# Nanobody substitutions at the surface of the UPF0235 protein DRG63_11720

The nanobody covers a helix and a neighboring strand and loop of the bacterial UPF0235 protein DRG63_11720, where a hydrophobic patch is bordered by charged and polar side chains. All structures and effects on binding are computed estimates that have not been tested experimentally.

Target sequence: MGEGKHREAKIRVKVIPGASKNQIVGLEDGLVRIKIAAPPVKGKANKTLRDYLAKRLRVKKGDIEITSGEHSRVKTVSITGMDEEEVIQVMLRAISAQNKSIS

Starting nanobody: QVQLQESGGGLVQAGGSLRLSCAASGRTEGSKFTGWFRQAPGKEREFVAAIGKKKSSANYADSVKGRFTISRDNAKNTVYLQMNSLKPEDTAVYYCAALEKGKDDPFNLYWGQGTQVTVSS

A model of the two together, with the target as the first chain:
């Protein structure tokens, strides 16, 4: 992986709430598209998103911050301890989809 | 716009080998990552392997480590997946995918149409 644990990445995500499970489903238009198993109540979806990303990226929850779009489905997320390339590679590894849900 | 064409799929007995190719055309800049996903009947599409611009960036799903090797030939704009010690569980449609991210463009993951790999017991 990367050499510097002091690095920071910013990614943009599109959250799809109300899903049956947490799932990274695509990388499109500069957005990581993520299904979140939480009701479309902003505080709950944001918490679930942070927990999910921390688990996938193997960082602490405190290393994940929603820096803009807290009340929007499109959010900017900052990750401490990784660079953008590392984050995107983990996202690629995690993509799963039934049939053609990646479009 | 990048176009991806997979080849090399087919029917093979368990323990056998196949080499998949993913040829890219139509793009104006090189991919940040190129890799392979697969989808078995009734299952979700899953990651298999990817390689970035450097050979040291090769990355594999746990289920294929040690059996599959990804490589690239930049002169031919082609990425290869060497699949050895194939198991029936490897039966799937294999899709090439390329992540394009230019200086001024947002990244997008582009997909090929897929190539069938069938491993008979």
């Amino acid at each position: 992986m990367g050499e510097g644990k002091h690095r920071e990445a910013k990614i943009r995500v599109k959250v799809i709430p109300g899903a049956s499970k947490n799932q990274i489903v695509g990388l499109e238009d500069g957005l990581v598209r993520i299904k979140i198993a939480a009701p479309p109540v902003k505080g709950k979806a944001n918490k679930t998103l942070r927990d999910y990303l921390a688990k996938r990226l193997r960082v602490k929850k405190g290393d994940i911050e929603i820096t803009s779009g807290e009340h929007s489905r499109v959010k900017t997320v900052s990750i401490t301890g990784m660079d953008e390339e590392e984050v995107i590679q983990v996202m690629l590894r995690a993509i799963s989809a039934q049939n053609k849900s990646i479009s | 716009q990048v176009q991806l064409q997979e080849s090399g799929g087919g029917l093979v007995q368990a323990g056998g080998s196949l080499r998949l190719s993913c040829a890219a055309s139509g793009r104006t800049e090189g991919s940040k990552f190129t890799g392979w996903f697969r989808q078995a009947p009734g299952k979700e599409r899953e990651f298999v392997a990817a390689i970035g611009k450097k050979k040291s960036s090769a990355n594999y799903a746990d289920s294929v480590k040690g059996r599959f090797t990804i490589s690239r030939d930049n002169a031919k704009n082609t990425v290869y997946l060497q699949m050895n010690s194939l198991k029936p569980e490897d039966t799937a449609v294999y899709y090439c995918a390329a992540l394009e991210k230019g200086k001024d463009d947002p990244f997008n993951l582009y997909w090929g149409q897929g190539t069938q790999v069938t491993v008979s017991s």

Numbering runs sequentially along each chain and follows no antibody scheme. Initially, the binder's CDR3 lies along target L27 to L31, while CDR1, CDR2 and the framework meet the helix spanning target E84 to S96. Each step modifies the best design so far.

## 1. L99P and K101R

In the binder's CDR3, L99 grazes target I88 and K101 forms a salt bridge with target E84. In our computational screen, L99P with K101R is predicted to weaken binding greatly. No reliable pose emerges, and the starting design stays. Arginine preserves the charge, whereas proline removes a backbone hydrogen bond donor and may distort the loop's base, though this step cannot separate the two.

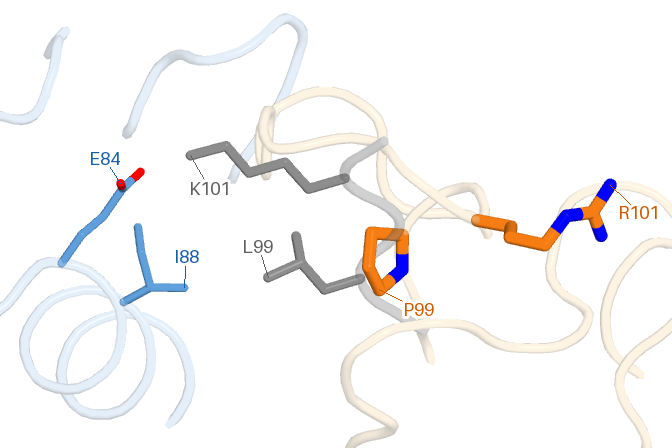
L99P and K101R overlaid on the earlier pose near target E84 and I88, with old side chains gray, new ones orange and target residues blue. Throughout, dashed lines are the polar contacts of just the one model drawn; the text counts only contacts that most of the models share.

## 2. S57G, N59T and N108R

Binder S57, N59 and N108 make hydrogen bonds with target Q89, R93 and D29, respectively. Consider S57G, N59T and N108R, which together worsen predicted binding sharply. The variant cannot be placed with confidence and is dropped. Disturbing polar contacts in both CDR2 and CDR3 may be too much to accommodate.

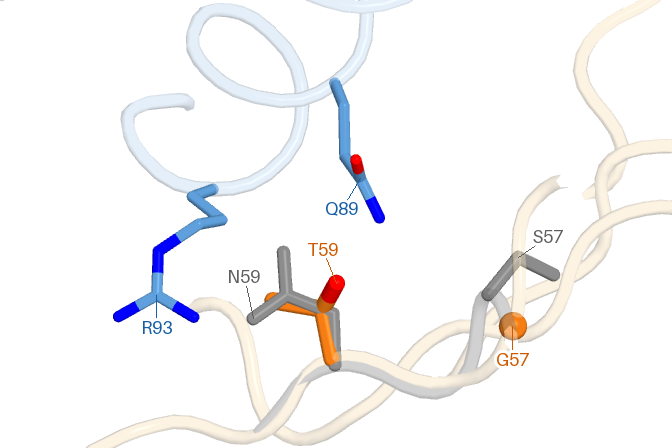
N59T and S57G overlaid on the earlier pose, with target Q89 and R93.

## 3. S57K, P106L and F107M

Binder S57 has a backbone hydrogen bond with target Q89, and P106 rests on target D29. Binder F107 packs against target L27, G30, L31 and I88 and bonds backbone to backbone with D29 and G30. The S57K, P106L and F107M variant underperforms the best design so far in predicted binding and is set aside. Without a dependable pose, loss of the aromatic ring is only one possible cause.

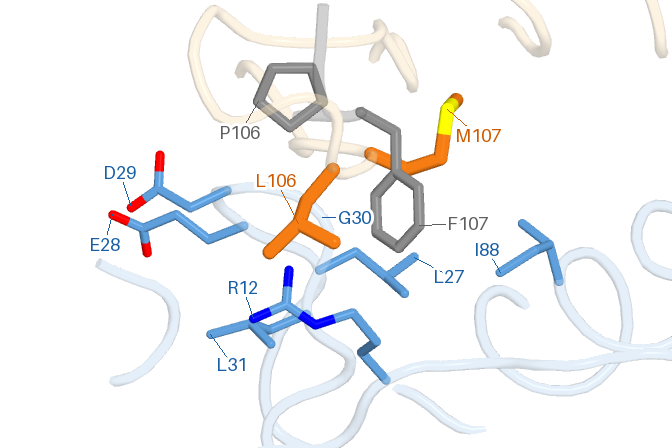
F107M and P106L overlaid on the earlier pose, with target R12, L27 to L31 and I88.

## 4. K32A

Binder K32, in CDR1, has no persistent contact with the target. K32A is predicted to strengthen binding and is carried forward. Alanine makes no lasting contact either, so the contacts do not explain the gain.

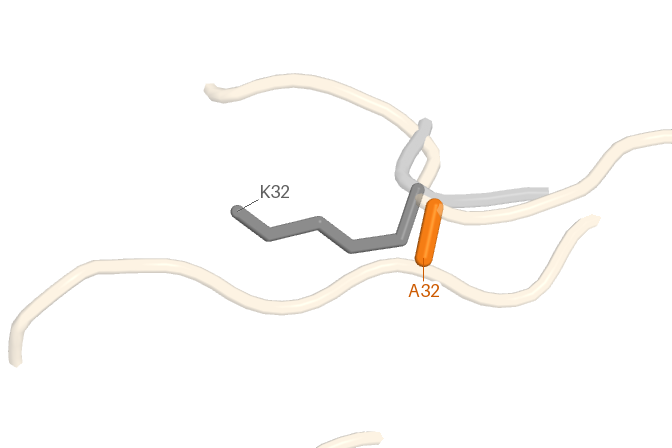
K32A, with no target residue near enough to show.

## 5. F33L, F107L and N108Y

Binder F33 lies on target E85, Q89 and L92, F107 sits between the target's loop and helix, and N108 bonds to the backbone of target D29. Consider F33L, F107L and N108Y, which jointly worsen modeled binding and are not kept.

The pose shifts, with binder L33 reaching target I88 and Y108 resting on target G30. Binder L107 retains the I88 packing and G30 hydrogen bond but loses the other contacts of F107. CDR2 gains bonds to target D83 and E85, while the framework loses target K21, Q23 and I95. Reduced packing at position 107 may contribute to the decline.

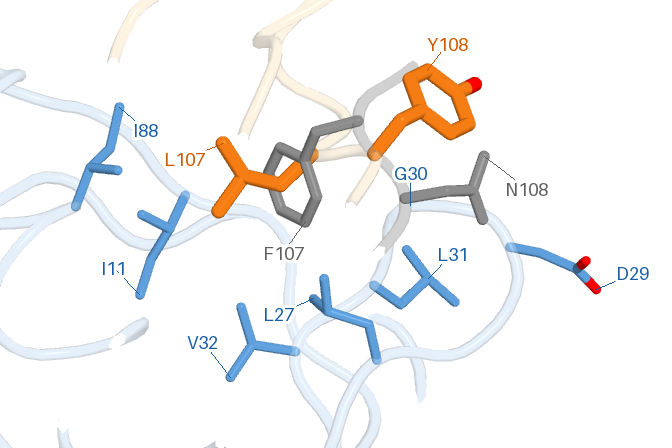
F107L and N108Y among target I11, L27, D29 to V32 and I88.

## 6. K54S and K101R

In the K32A design, neither binder K54 in CDR2 nor K101 holds a steady target contact. The predicted binding of the K54S and K101R variant roughly parallels that of the best design so far, which stays. Binder S54 remains free, and R101 forms a salt bridge with target E84. Such a bridge may add little where water competes for both charges.

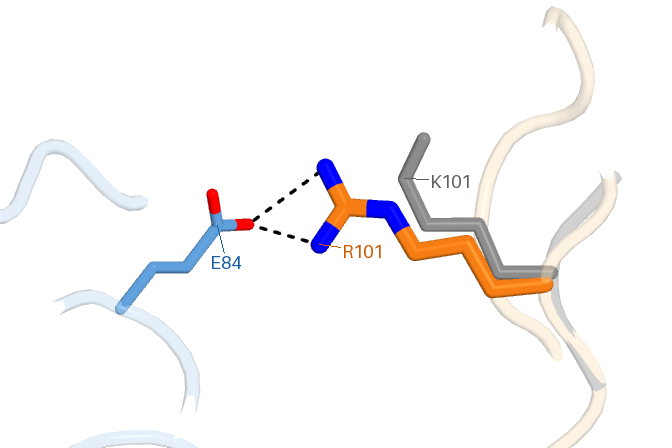
K101R beside target E84.

## 7. D105A, F107H and N108E

Binder D105 has no stable partner, while F107 and N108 hold the target loop at D29 and G30. D105A, F107H and N108E together are predicted to weaken binding severely, and they are discarded. No reliable pose results. Histidine may be too polar for the patch, and glutamate could be repelled by target D29.

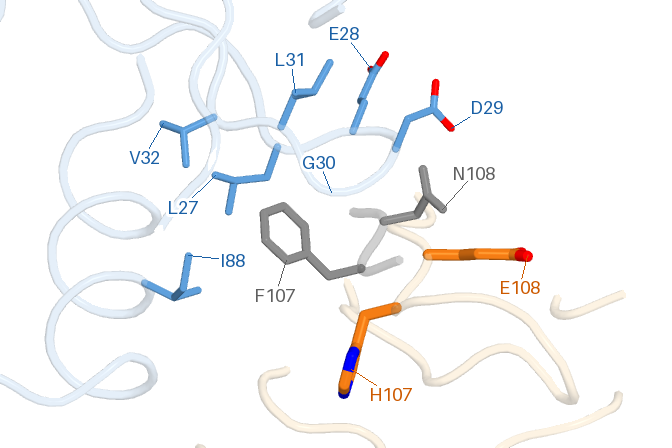
F107H and N108E overlaid on the earlier pose, with target L27 to V32 and I88.

## 8. P106H, F107V and L109V

Binder P106 and F107 cover the target loop, while L109 pairs with the backbone of target L27 and touches L92. Consider P106H, F107V and L109V, which make computed binding far worse and are rejected. The pose is uncertain, but the two valines may be too short to reach the hydrophobic surface.

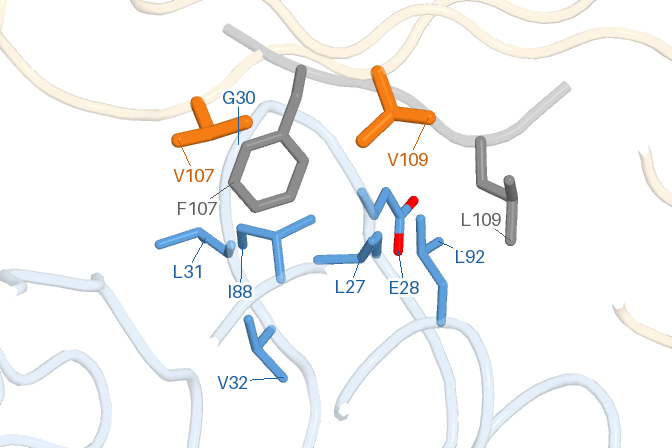
F107V and L109V near target L27, G30, L31, I88 and L92.

## 9. F107H

F107H alone replaces the binder ring that lies against target L27, G30, L31 and I88. The variant's predicted binding falls far below that of the best design so far, and F107 stays. No convincing pose is found. Histidine is also flat and aromatic, so the site probably depends on the size and hydrophobicity of phenylalanine. This substitution could by itself account for step 7.

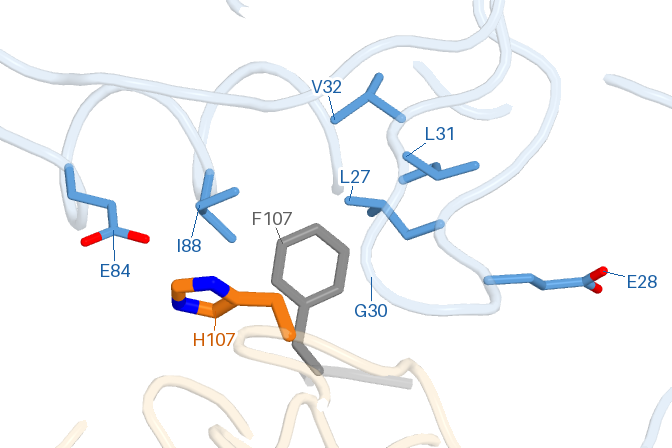
F107H near target L27, G30, L31, E84 and I88.

## 10. T34M, K101R and G102L

Binder T34 in CDR1 and K101 and G102 in CDR3 all lack steady target contacts. In our screen, T34M, K101R and G102L together are predicted to strengthen binding, and all three join K32A.

Binder R101 packs against target E84 and forms a salt bridge with it, while binder N59 loses its bond to target R93. M34 and L102 make no lasting contact. Because the bridge also appears in step 6 without a net gain, these two may help by shaping the binder's loops, but no substitution is isolated.

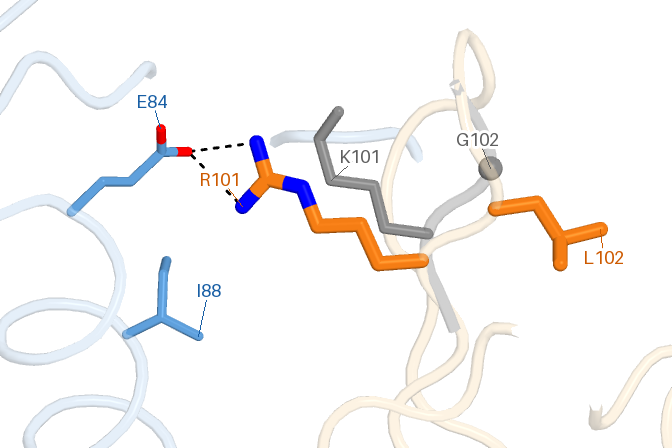
K101R and G102L with target E84 and I88.

## 11. K54S, F107H and N108E

Binder K54 has no regular partner, F107 occupies the hydrophobic patch, and N108 bonds to the backbone of target D29. Consider K54S, F107H and N108E, which greatly worsen expected binding and are dropped. The variant has no trustworthy pose, consistent with the effect of F107H alone.

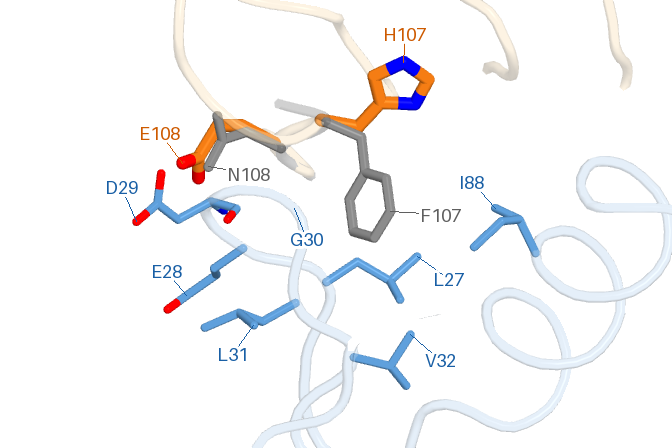
F107H and N108E superimposed on the earlier pose beside target L27 to V32 and I88.

## 12. F33Y, S57I and F107D

Binder F33 lies along the target helix, S57 now only brushes target Q89, and F107 retains its packing. The F33Y, S57I and F107D variant underperforms the best design so far by a wide predicted margin and is not retained. Its pose is unresolved. Aspartate is a plausible cause, since it would put a negative charge among nonpolar side chains and near target D29.

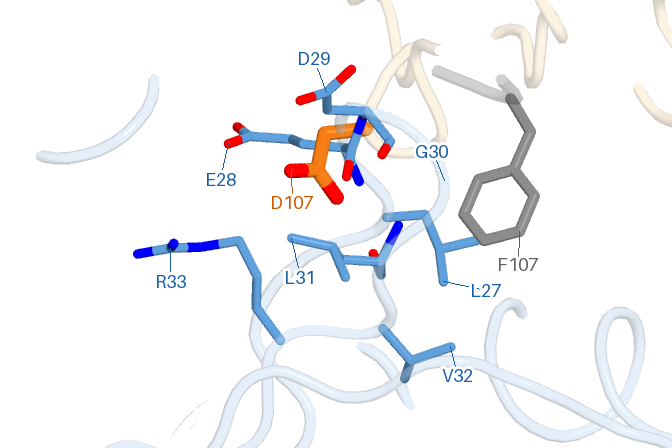
F107D overlaid on the earlier pose, with target L27 to R33.

## 13. K53W and P106R

Binder K53 in CDR2 makes no consistent contact, and P106 rests on target D29. K53W with P106R is predicted to weaken binding greatly, so the pair is set aside.

In a shifted pose, binder W53 just reaches target E85, and R106 lies against target G30 and the positively charged R12. Binder K55 gains a salt bridge with target D83, but framework contacts with target K21, Q23 and I95 disappear. Either charge repulsion or a bulky, poorly engaged tryptophan could contribute.

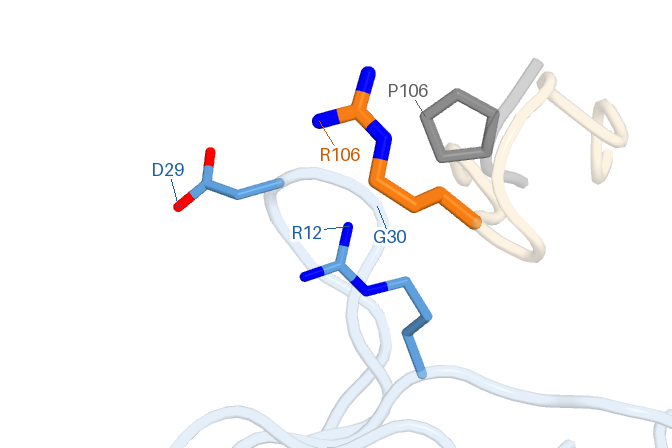
P106R near target R12, D29 and G30, with the old binder overlaid on the new pose.

## 14. F33V

Binder F33 spans target E85, Q89 and L92. Consider F33V, which on its own makes predicted binding much worse and is not adopted. Valine touches only target I88. The pose shifts, giving binder K53 and K54 backbone hydrogen bonds with target E85 while shedding the same framework contacts. These gains apparently do not offset the lost interactions.

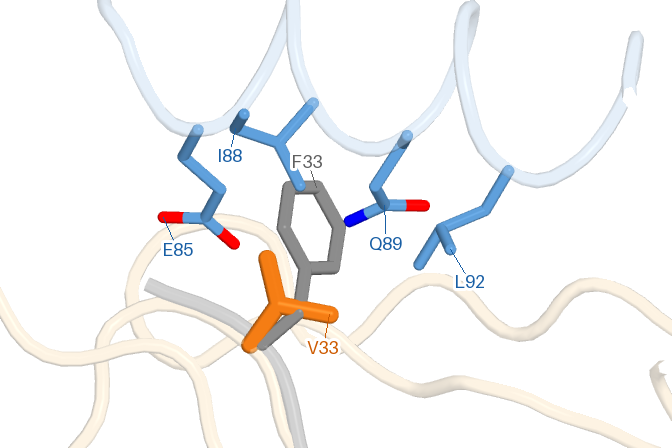
F33V near target E85, I88, Q89 and L92, with the old binder overlaid on the new pose.

## 15. F33V and P106R

This step combines F33V and P106R, replacing the binder's ring on the target helix and its proline on target D29. The variant outperforms the best design so far in predicted binding, and both substitutions are carried forward.

The pose again shifts at the cost of those framework contacts. Binder V33 now meets target I88 and Q89. Binder R106 packs against target R12, G30 and L31 and bonds to the D29 backbone, despite the like charge of R12. Binder S31, F37 and K53 gain contacts with target E84, S96 and E85, respectively.

Comparison with step 14 shows that P106R helps when valine occupies position 33. The smaller residue may let the binder settle where arginine can engage more fully, which also suggests that repulsion alone does not explain step 13.

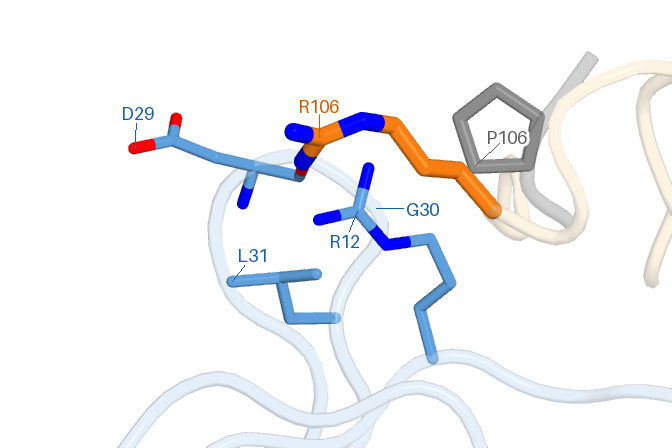
P106R with target R12 and D29 to L31, the old binder overlaid on the new pose.

## 16. G52S, L99V and D105A

In the shifted pose, binder G52 skims target E85 and Q89, and L99 packs against target I88, M91 and L92. Binder D105 lies along target K10 to R12, pairing with the R12 backbone. G52S, L99V and D105A together are predicted to strengthen binding and are kept.

Binder S52 rests on target E85, V99 contacts target L27, I88 and L92, and A105 preserves the backbone pairing. Binder K54 gains contacts with target E85, although K55 approaches the like charge of target R7. Binder S31, N59 and R101 lose contacts with target E84, Q89 and K10, respectively. A closer fit of both loops may explain the gain, but individual contributions are unresolved.

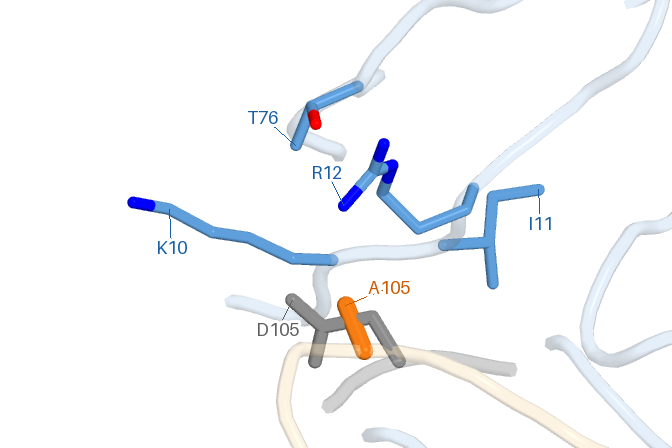
D105A beside target K10, I11, R12 and T76.

## The final design and what the target favors

The design from step 16 is the best overall and is predicted to bind far better than the start. It carries K32A, F33V, T34M, G52S, L99V, K101R, G102L, D105A and P106R, and its interface is modeled with confidence.

Final nanobody: QVQLQESGGGLVQAGGSLRLSCAASGRTEGSAVMGWFRQAPGKEREFVAAISKKKSSANYADSVKGRFTISRDNAKNTVYLQMNSLKPEDTAVYYCAAVERLKDARFNLYWGQGTQVTVSS

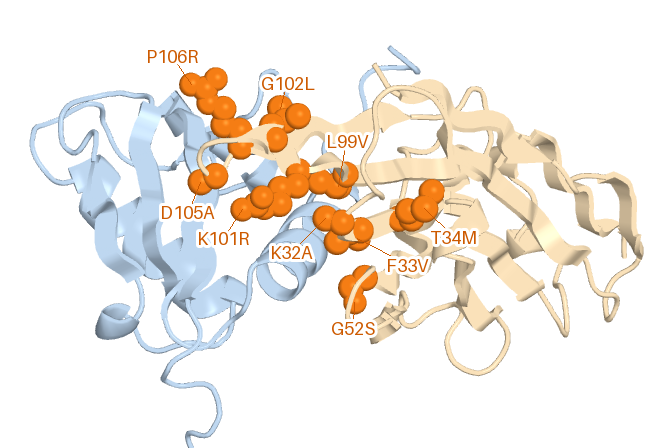
The final complex, with the target pale blue, the binder pale orange and side chains that differ from the start as orange spheres.

The predictions favor hydrophobic cover over target L27, I88 and L92, supplied by binder V33, F37, V99, F107 and L109. Phenylalanine at 107, which finally packs against target I11, E84 and I88, is the clearest preference. Every variant replacing it fares worse, although only histidine is tested alone.

Around this core, the models favor a CDR3 whose backbone pairs with target R12, G30 and L27 through binder A105, F107 and L109, with N108 bonding to the target loop. The target's acidic rim suits basic side chains, with binder R101 at E84 and binder K55 at D83 and E86. Binder S57, N59 and Y60 add hydrogen bonds to target Q89 and R93.

The predictions argue against smaller or polar residues at binder position 107 and, less certainly, against proline at 99, tryptophan at 53 and replacement of N108. They favor valine at 33 only alongside arginine at 106, so these two positions are best chosen together.